# Fitting a nanobody to an Asgard zinc ribbon protein

A binder for this site faces a mixed surface: hydrophobic side chains that favor burial lie among glutamates and basic residues that need water or a polar partner. The target is a zinc ribbon domain-containing protein from the Asgard group, possibly just one domain of it, and the binder is a 123-residue nanobody.

Target sequence: MDCPVCGRPIIENGEYCKYHDEANSNLYSSYEEWKKALPISWIEYLIEVEERKETGKWVKELIEYFRTIKSL

Starting nanobody: QVQLQESGGGLVQPGGSLRLSCAASGDSVSKYIMGWYRQAPGHQRELVAVKSAKYYIYYTESVKGRFTISRDNARKMVYLQMNSLKPEDTAVYYCNALRFSLSDSSHRPYYYWGQGTQVTVSS

Structure prediction before any mutation:
Amino acid sequence: MDCPVCGRPIIENGEYCKYHDEANSNLYSSYEEWKKALPISWIEYLIEVEERKETGKWVKELIEYFRTIKSL
Amino acid sequence: QVQLQESGGGLVQPGGSLRLSCAASGDSVSKYIMGWYRQAPGHQRELVAVKSAKYYIYYTESVKGRFTISRDNARKMVYLQMNSLKPEDTAVYYCNALRFSLSDSSHRPYYYWGQGTQVTVSS
């Protein structure tokens, strides 16, 4: 089965390839810390993270995937 | 690391206005979500308003429509325009700079605080 973001093989019992799986885990873990500090929605958080120069390309790819296909 | 100094506090009548200023030094402010918190005697410090460099802005419900946060990143200044002041707004107001660790797997926030400026709204 292929990663819906990039077409690489998915990890065992996973949704994404290893790169986007790690990006997904980091994105959600970071949001938990942002929520502790700020009254910020998931959508507002994604906007802030995507705009940051330091954010890695796999995280940005995952955010773009969420925006176009997996609206949450 | 960033250092913050507030100014512009004072005594004002109900319905009056004040403009708080926060001067930052020691780092660029563009990496920080900048904000204002306040603490009245016997109360916990509470969030009033925050603004990121670009898109995120939040106001606590009791100040919406009355207070406006703004930033001048080039001059490293943050402002709080406070209109229609009420006795309930009496507090020490603190400037805050918030940064999340980007290289730390814990994603832990770092907070930097000013010394505070007193705002007193007295009838």

Every structure and binding effect here comes from a model's prediction and scoring of the interface, not from measurement. Nanobody numbering is sequential rather than by an antibody scheme. Mutations are always in the binder, and each variant is compared with the baseline, the best design so far.

## CDR2 and the surface around target W34

What does S52G+F100Y do to the starting design?

Result: The variant is inferior by the score. In CDR2, glycine removes the hydroxyl that hydrogen-bonds to target E48. In CDR3, F100 rests against target W34, A37 and L38, whereas tyrosine lies against E33 and W34, with a backbone hydrogen bond to R52. Either the lost hydroxyl or the shifted ring could be responsible.

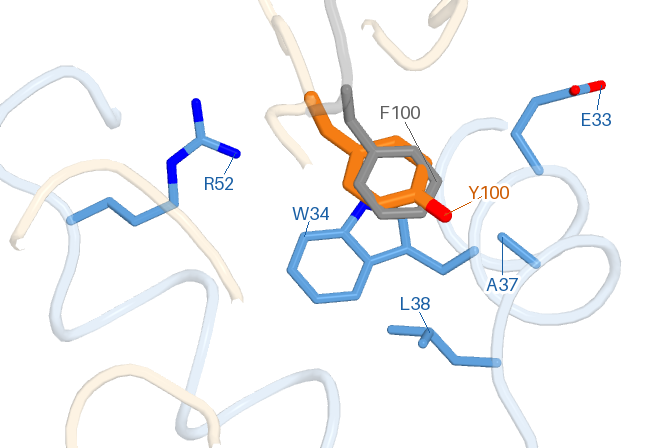
F100Y near target E33, W34, A37, L38 and R52, with the old side chain gray, the new one orange and target residues blue. These views use one predicted model apiece and draw its polar contacts as dashes; the discussion ignores those that don't recur across predictions.

How does the charged pair Y55E+F100R fare?

Result: By the score it is far inferior, and the nanobody docks differently. Binder Y55 covers target I47 and E51, but glutamate finds no lasting contact, perhaps repelled by the acidic surface. Binder R100 leaves the hydrophobic patch and forms salt bridges with target E48 and E51, which do not make up the loss.

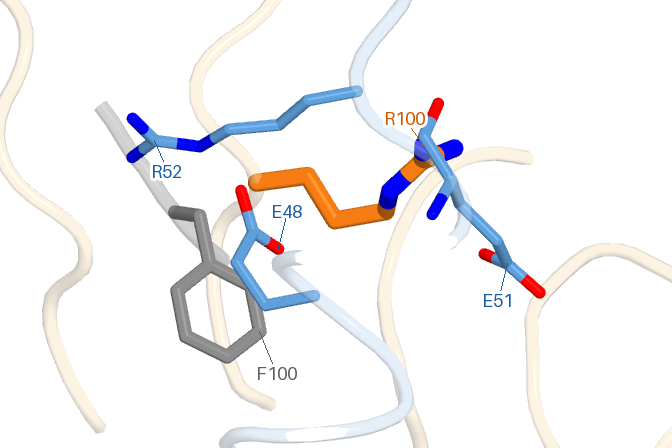
An overlay of F100R with target E48, E51 and R52.

What happens with Y56G+Y58H in CDR2?

Result: This variant is far inferior by the score, and the model cannot place it reliably. In the baseline, binder Y56 nestles against target L38, I40, E44 and E48, hydrogen-bonds to the P39 backbone, and bonds to E48 through its own backbone. Binder Y58 leans on target P39. Losing the whole Y56 side chain is the likelier cause, though both changed.

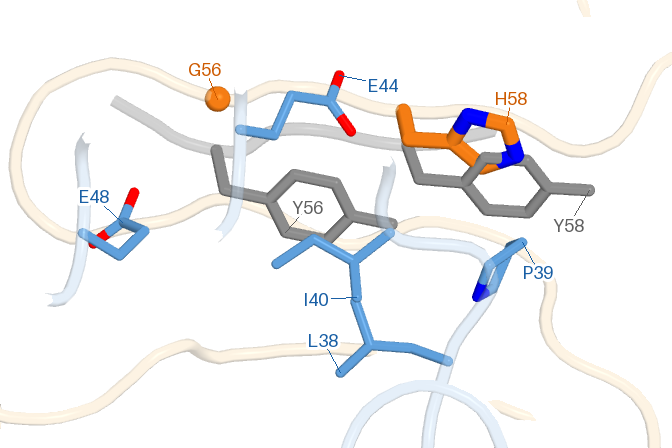
Y56G+Y58H with target L38, P39, I40, E44 and E48.

What is the effect of I33Q+S106R?

Result: The score rates it inferior. Glutamine in CDR1 still touches target W34, but an amide probably suits that ring less than isoleucine does. In CDR3, position 106 only trades a glancing contact with target E33 for one with N26. A new salt bridge from binder R99 to target E54 does not rescue the variant.

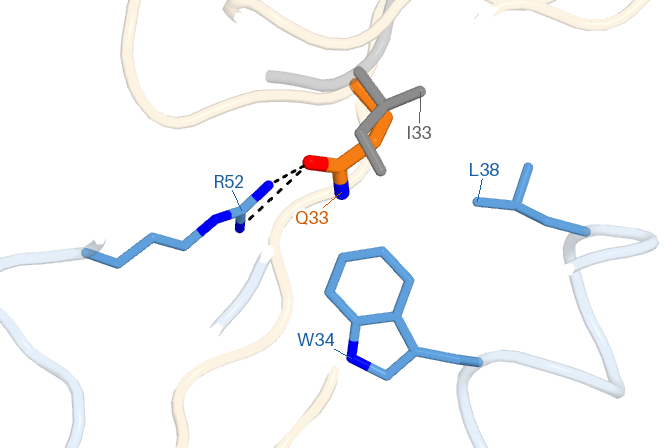
I33Q beside target W34, L38 and R52.

Where does S52D+Y111V leave the design?

Result: It is far inferior by the score, with no dependable docking. Aspartate replaces a hydrogen-bond donor to target E48 with a like charge, so repulsion is plausible. Binder Y111 only grazes target A37, although its replacement could also contribute.

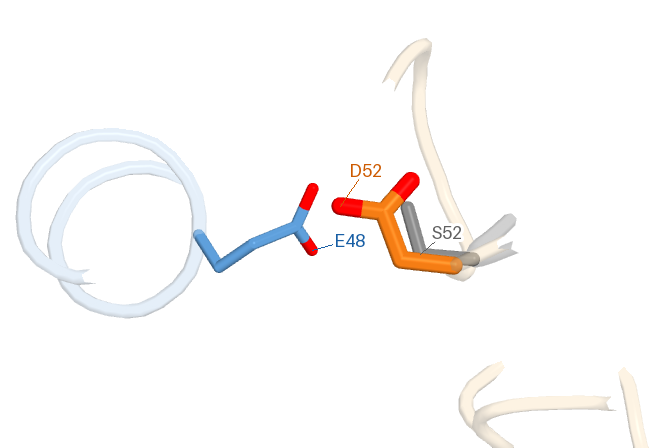
An overlay of S52D with target E48.

How does I33L+F100Y compare?

Result: The pair is inferior by the score. Binder L33 keeps target W34 and adds L38, while Y100 again moves off A37 and L38 toward E33. Both F100Y variants lose ground, suggesting that the added hydroxyl is unhelpful, but neither isolates it.

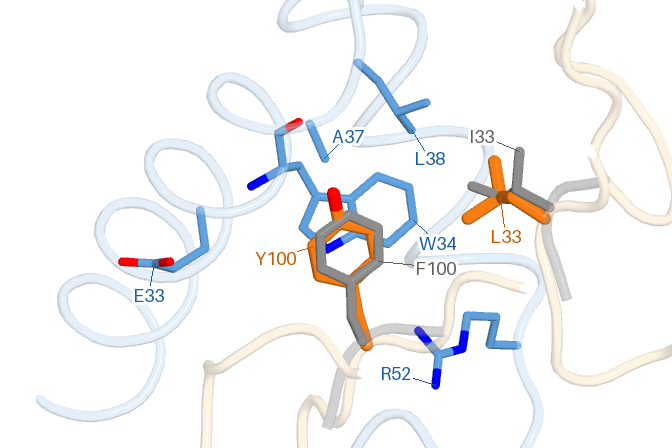
I33L+F100Y among target E33, W34, A37, L38 and R52.

## Binder position 56 and the CDR3 contacts

What follows from Y56H+F100L?

Result: The variant is inferior by the score. Binder H56 hydrogen-bonds to target E48 and still meets E44, but gives up L38, I40 and the P39 backbone. Binder L100 retains target W34 and adds E33 while losing A37 and L38. The smaller side chains appear to leave the hydrophobic patch poorly covered.

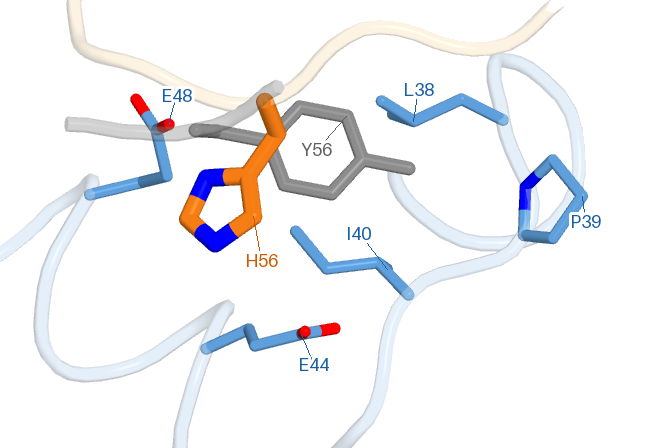
Y56H with target L38, P39, I40, E44 and E48.

What about Y56H+L102F?

Result: This pairing is far inferior by the score and yields no trustworthy pose. Binder L102, in CDR3, lies against target E54 in the baseline. Since H56 still docks when paired with L100, a bulky ring at 102 may add to the damage.

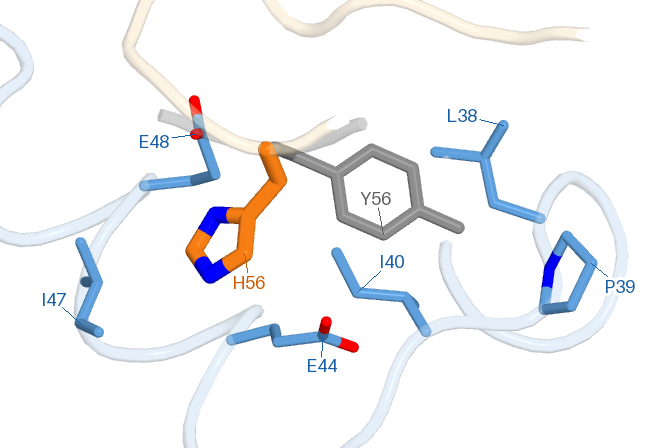
An overlay of Y56H with target L38, P39, I40, E44, I47 and E48.

How does V50I+Y56N perform?

Result: By the score it is far inferior, and its placement is uncertain. Binder V50 and Y56 both contact target L38. Isoleucine adds bulk there, while asparagine is probably too short and polar to replace tyrosine.

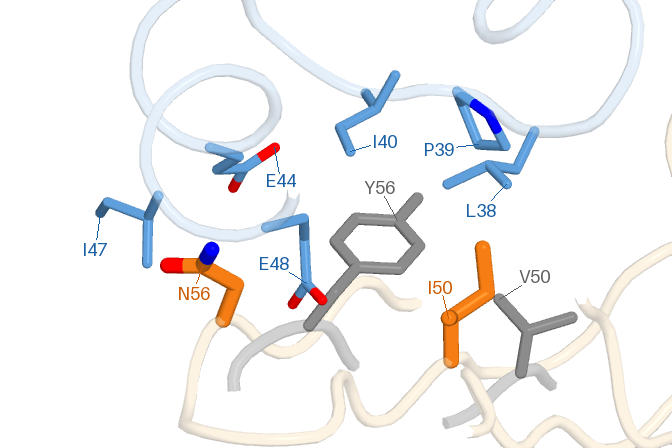
V50I+Y56N near target L38, P39, I40, E44, I47 and E48.

What does K31R+Y56V change?

Result: The variant ranks far inferior by the score. In CDR1, arginine remains peripheral, brushing target R52 as lysine does, and now E54. Binder V56 holds no persistent contact, which suggests that hydrophobicity cannot stand in for tyrosine's reach and hydrogen bonding.

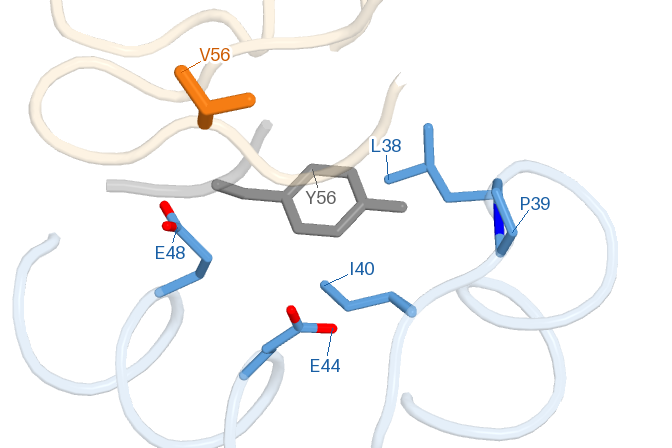
Y56V with target L38, P39, I40, E44 and E48.

How does CDR3 respond to F100Q+H107K?

Result: The design is far inferior by the score. Binder Q100 hydrogen-bonds to target S30 and W34 but loses A37 and L38. Binder K107 keeps histidine's contacts with target S29 and S30, drops E33 and bonds to N26. The new hydrogen bonds seem a poor exchange for aromatic packing.

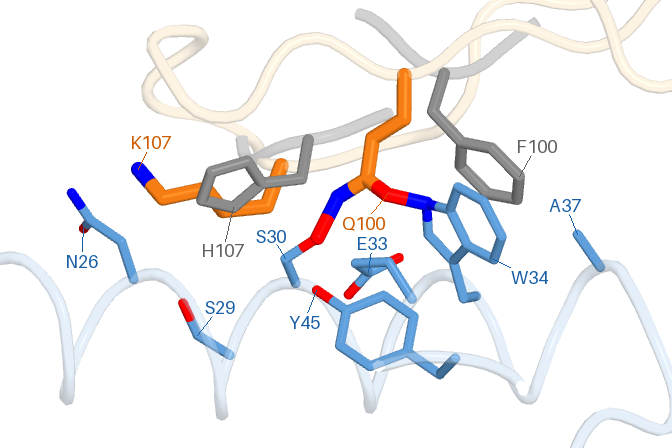
F100Q+H107K among target N26, S29, S30, E33, W34, A37 and Y45.

What comes of Y56K+L102R?

Result: It is far inferior by the score, and no credible pose emerges. Both baseline residues touch target glutamates, so positive charges might look suitable. However, lysine probably cannot reproduce the fit of a flat ring against target L38 and I40, and arginine removes another hydrophobic side chain.

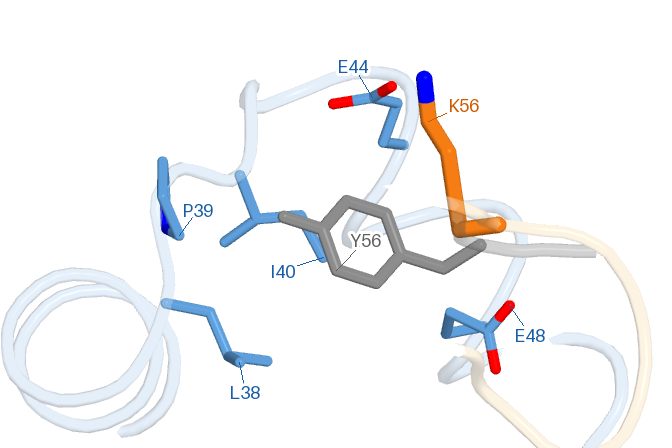
An overlay of Y56K with target L38, P39, I40, E44 and E48.

## Along CDR3 and back to the hydrophobic patch

What does S106Y+P109K do?

Result: The variant is superior by the score and becomes the baseline. Both original residues merely skim target E33. Now binder K109 forms a salt bridge with it, and the Y106 backbone hydrogen-bonds to target N26. Binder R99 also pairs with target E54, L102 reaches N26, and F100 shifts from A37 toward E33. Those secondary changes also accompany I33Q+S106R, so the new bonds at 106 and 109 are the likelier explanation, with the credit undivided.

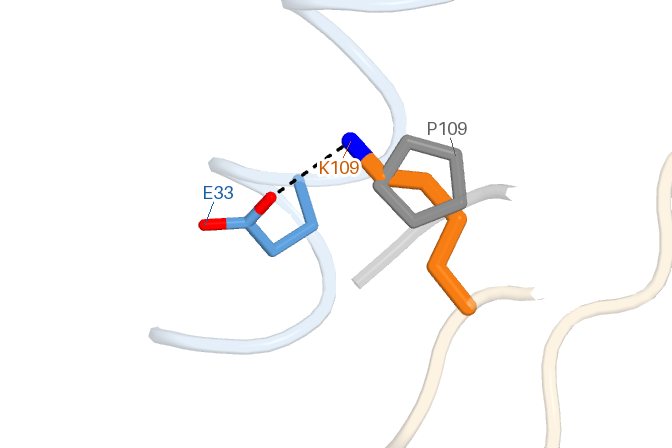
P109K beside target E33.

How does F100N+S103N fare on this baseline?

Result: The score marks it far inferior. Binder N100 hydrogen-bonds to target S30 and keeps W34, but loses E33. Position 103 gives up its backbone hydrogen bond to target N26. As with glutamine, an amide at 100 seems a poor substitute for the ring, though the lost bond may matter too.

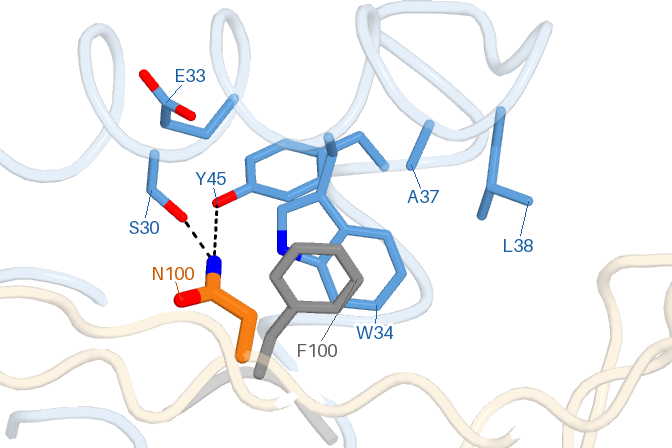
F100N with target S30, E33, W34, A37, L38 and Y45.

What is the effect of S105D+Y106Q?

Result: The two designs are about level by the score, so the baseline stays. Binder D105 loses serine's backbone bond to target N26 and sits near the like-charged E22. Binder Q106 keeps its own bond to target N26. That bond uses the backbone, which may explain why the tyrosine ring seems dispensable.

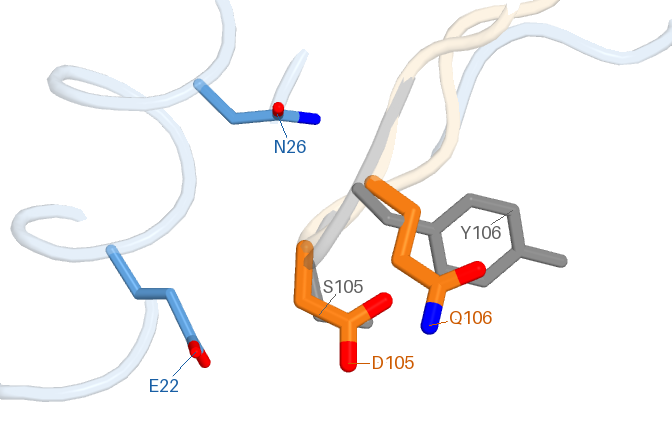
S105D+Y106Q near target E22 and N26.

What happens with D104Y+H107D?

Result: This variant is inferior by the score. Binder D104 hydrogen-bonds to the backbone of target K57, W58 and V59, as a carboxylate can at the start of a helix, and its own backbone bonds to N26. Tyrosine keeps none of this. Binder D107 leaves target S29 and gains bonds to S30 and W34 and a salt bridge with R52, but approaches the like-charged E54. These gains apparently fail to replace the D104 network.

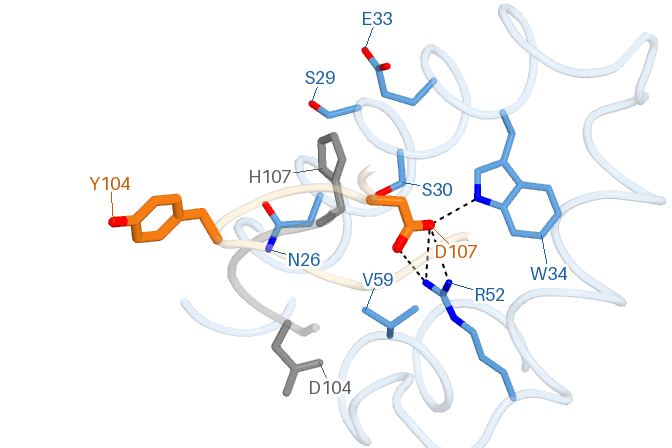
D104Y+H107D among target N26, S29, S30, E33, W34, R52 and V59.

How does S101I+Y111E compare?

Result: By the score it is superior, and it is carried forward as the baseline. Binder S101 and Y111 only brush target E54 and A37, respectively, and neither replacement makes a lasting contact. The salt bridges from binder R99 and K109 disappear, as does the H107 hydrogen bond to target S29. The contacts do not explain this gain.

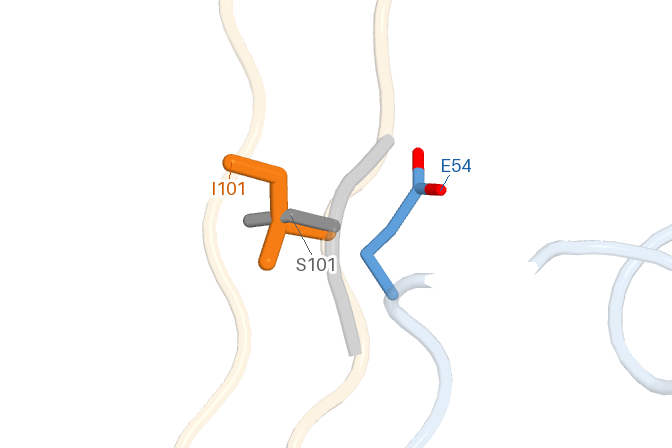
S101I near target E54.

Where does Y56H+R99S lead?

Result: The variant is inferior by the score. Binder H56 preserves the hydrogen bonds to target P39 and E48 but loses tyrosine's packing, and binder I33 and L98 slip off target L38. Since binder R99 has only a marginal contact with target E54, which serine loses, the missing packing is the likelier cost.

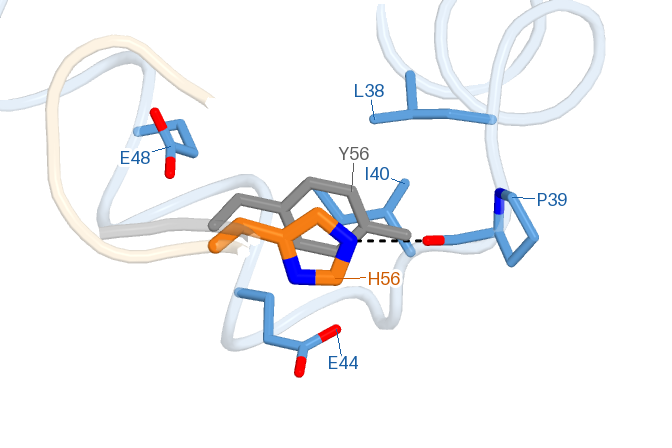
Y56H with target L38, P39, I40, E44 and E48.

What does L98G+F100L do?

Result: It comes out far inferior by the score. Glycine removes the binder L98 contact with target L38, while L100 touches target E33 and W34 just as phenylalanine does. A gap beside target L38, a looser loop or a smaller surface at 100 could each contribute.

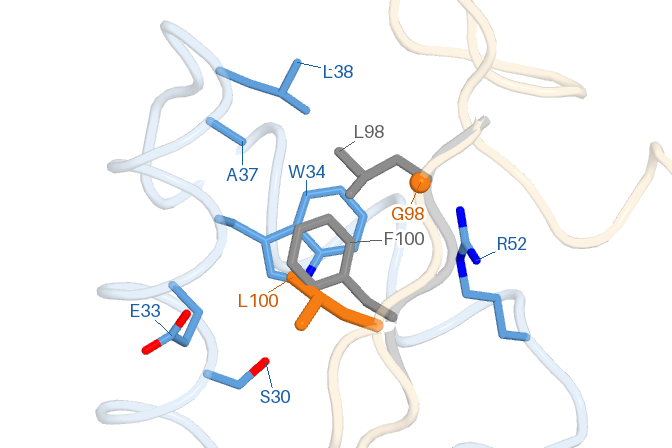
L98G+F100L with target S30, E33, W34, A37, L38 and R52.

## What this target wants from a binder

The best design carries S101I+S106Y+P109K+Y111E, all in CDR3. It is far superior to the start by the score, and its predicted interface is confident.

Final nanobody: QVQLQESGGGLVQPGGSLRLSCAASGDSVSKYIMGWYRQAPGHQRELVAVKSAKYYIYYTESVKGRFTISRDNARKMVYLQMNSLKPEDTAVYYCNALRFILSDSYHRKYEYWGQGTQVTVSS

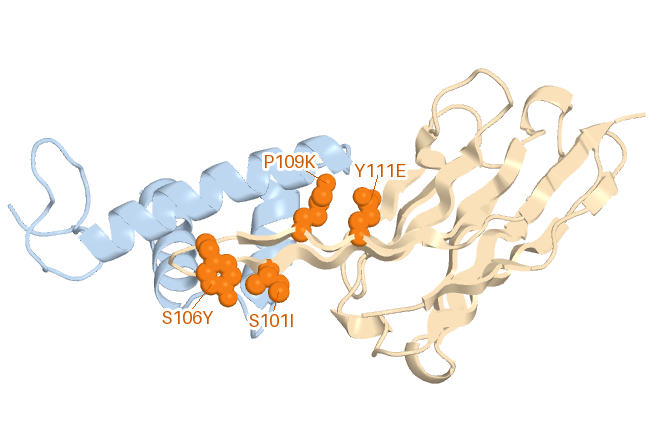
The final complex, with the target pale blue, the binder pale orange and side chains that differ from the start as orange spheres.

The predictions favor tyrosine at binder position 56, where it combines packing on target L38 and I40 with a hydrogen bond to the P39 backbone, and phenylalanine at 100 against target W34. Every variant replacing either is inferior, though each also carries a second mutation.

Around these rings, the predictions favor hydrophobic binder residues I33, V50 and L98 on target L38, L47 and Y58 on target P39, and Y55 on target I47 and E51. Binder L102 adds packing on target L27, V49 and V59. The favored polar contacts are specific: binder S52 bonds to target E48, and binder D104 to the backbone of target K57, W58 and V59. Binder H107 lies along target N26, S29 and S30.

The modelled results argue against shrinking the central hydrophobic residues, trading their packing for salt bridges or amides, and placing acids near target E48 or E51. The room for change appears to lie at lightly engaged CDR3 positions, namely 101, 106, 109 and 111.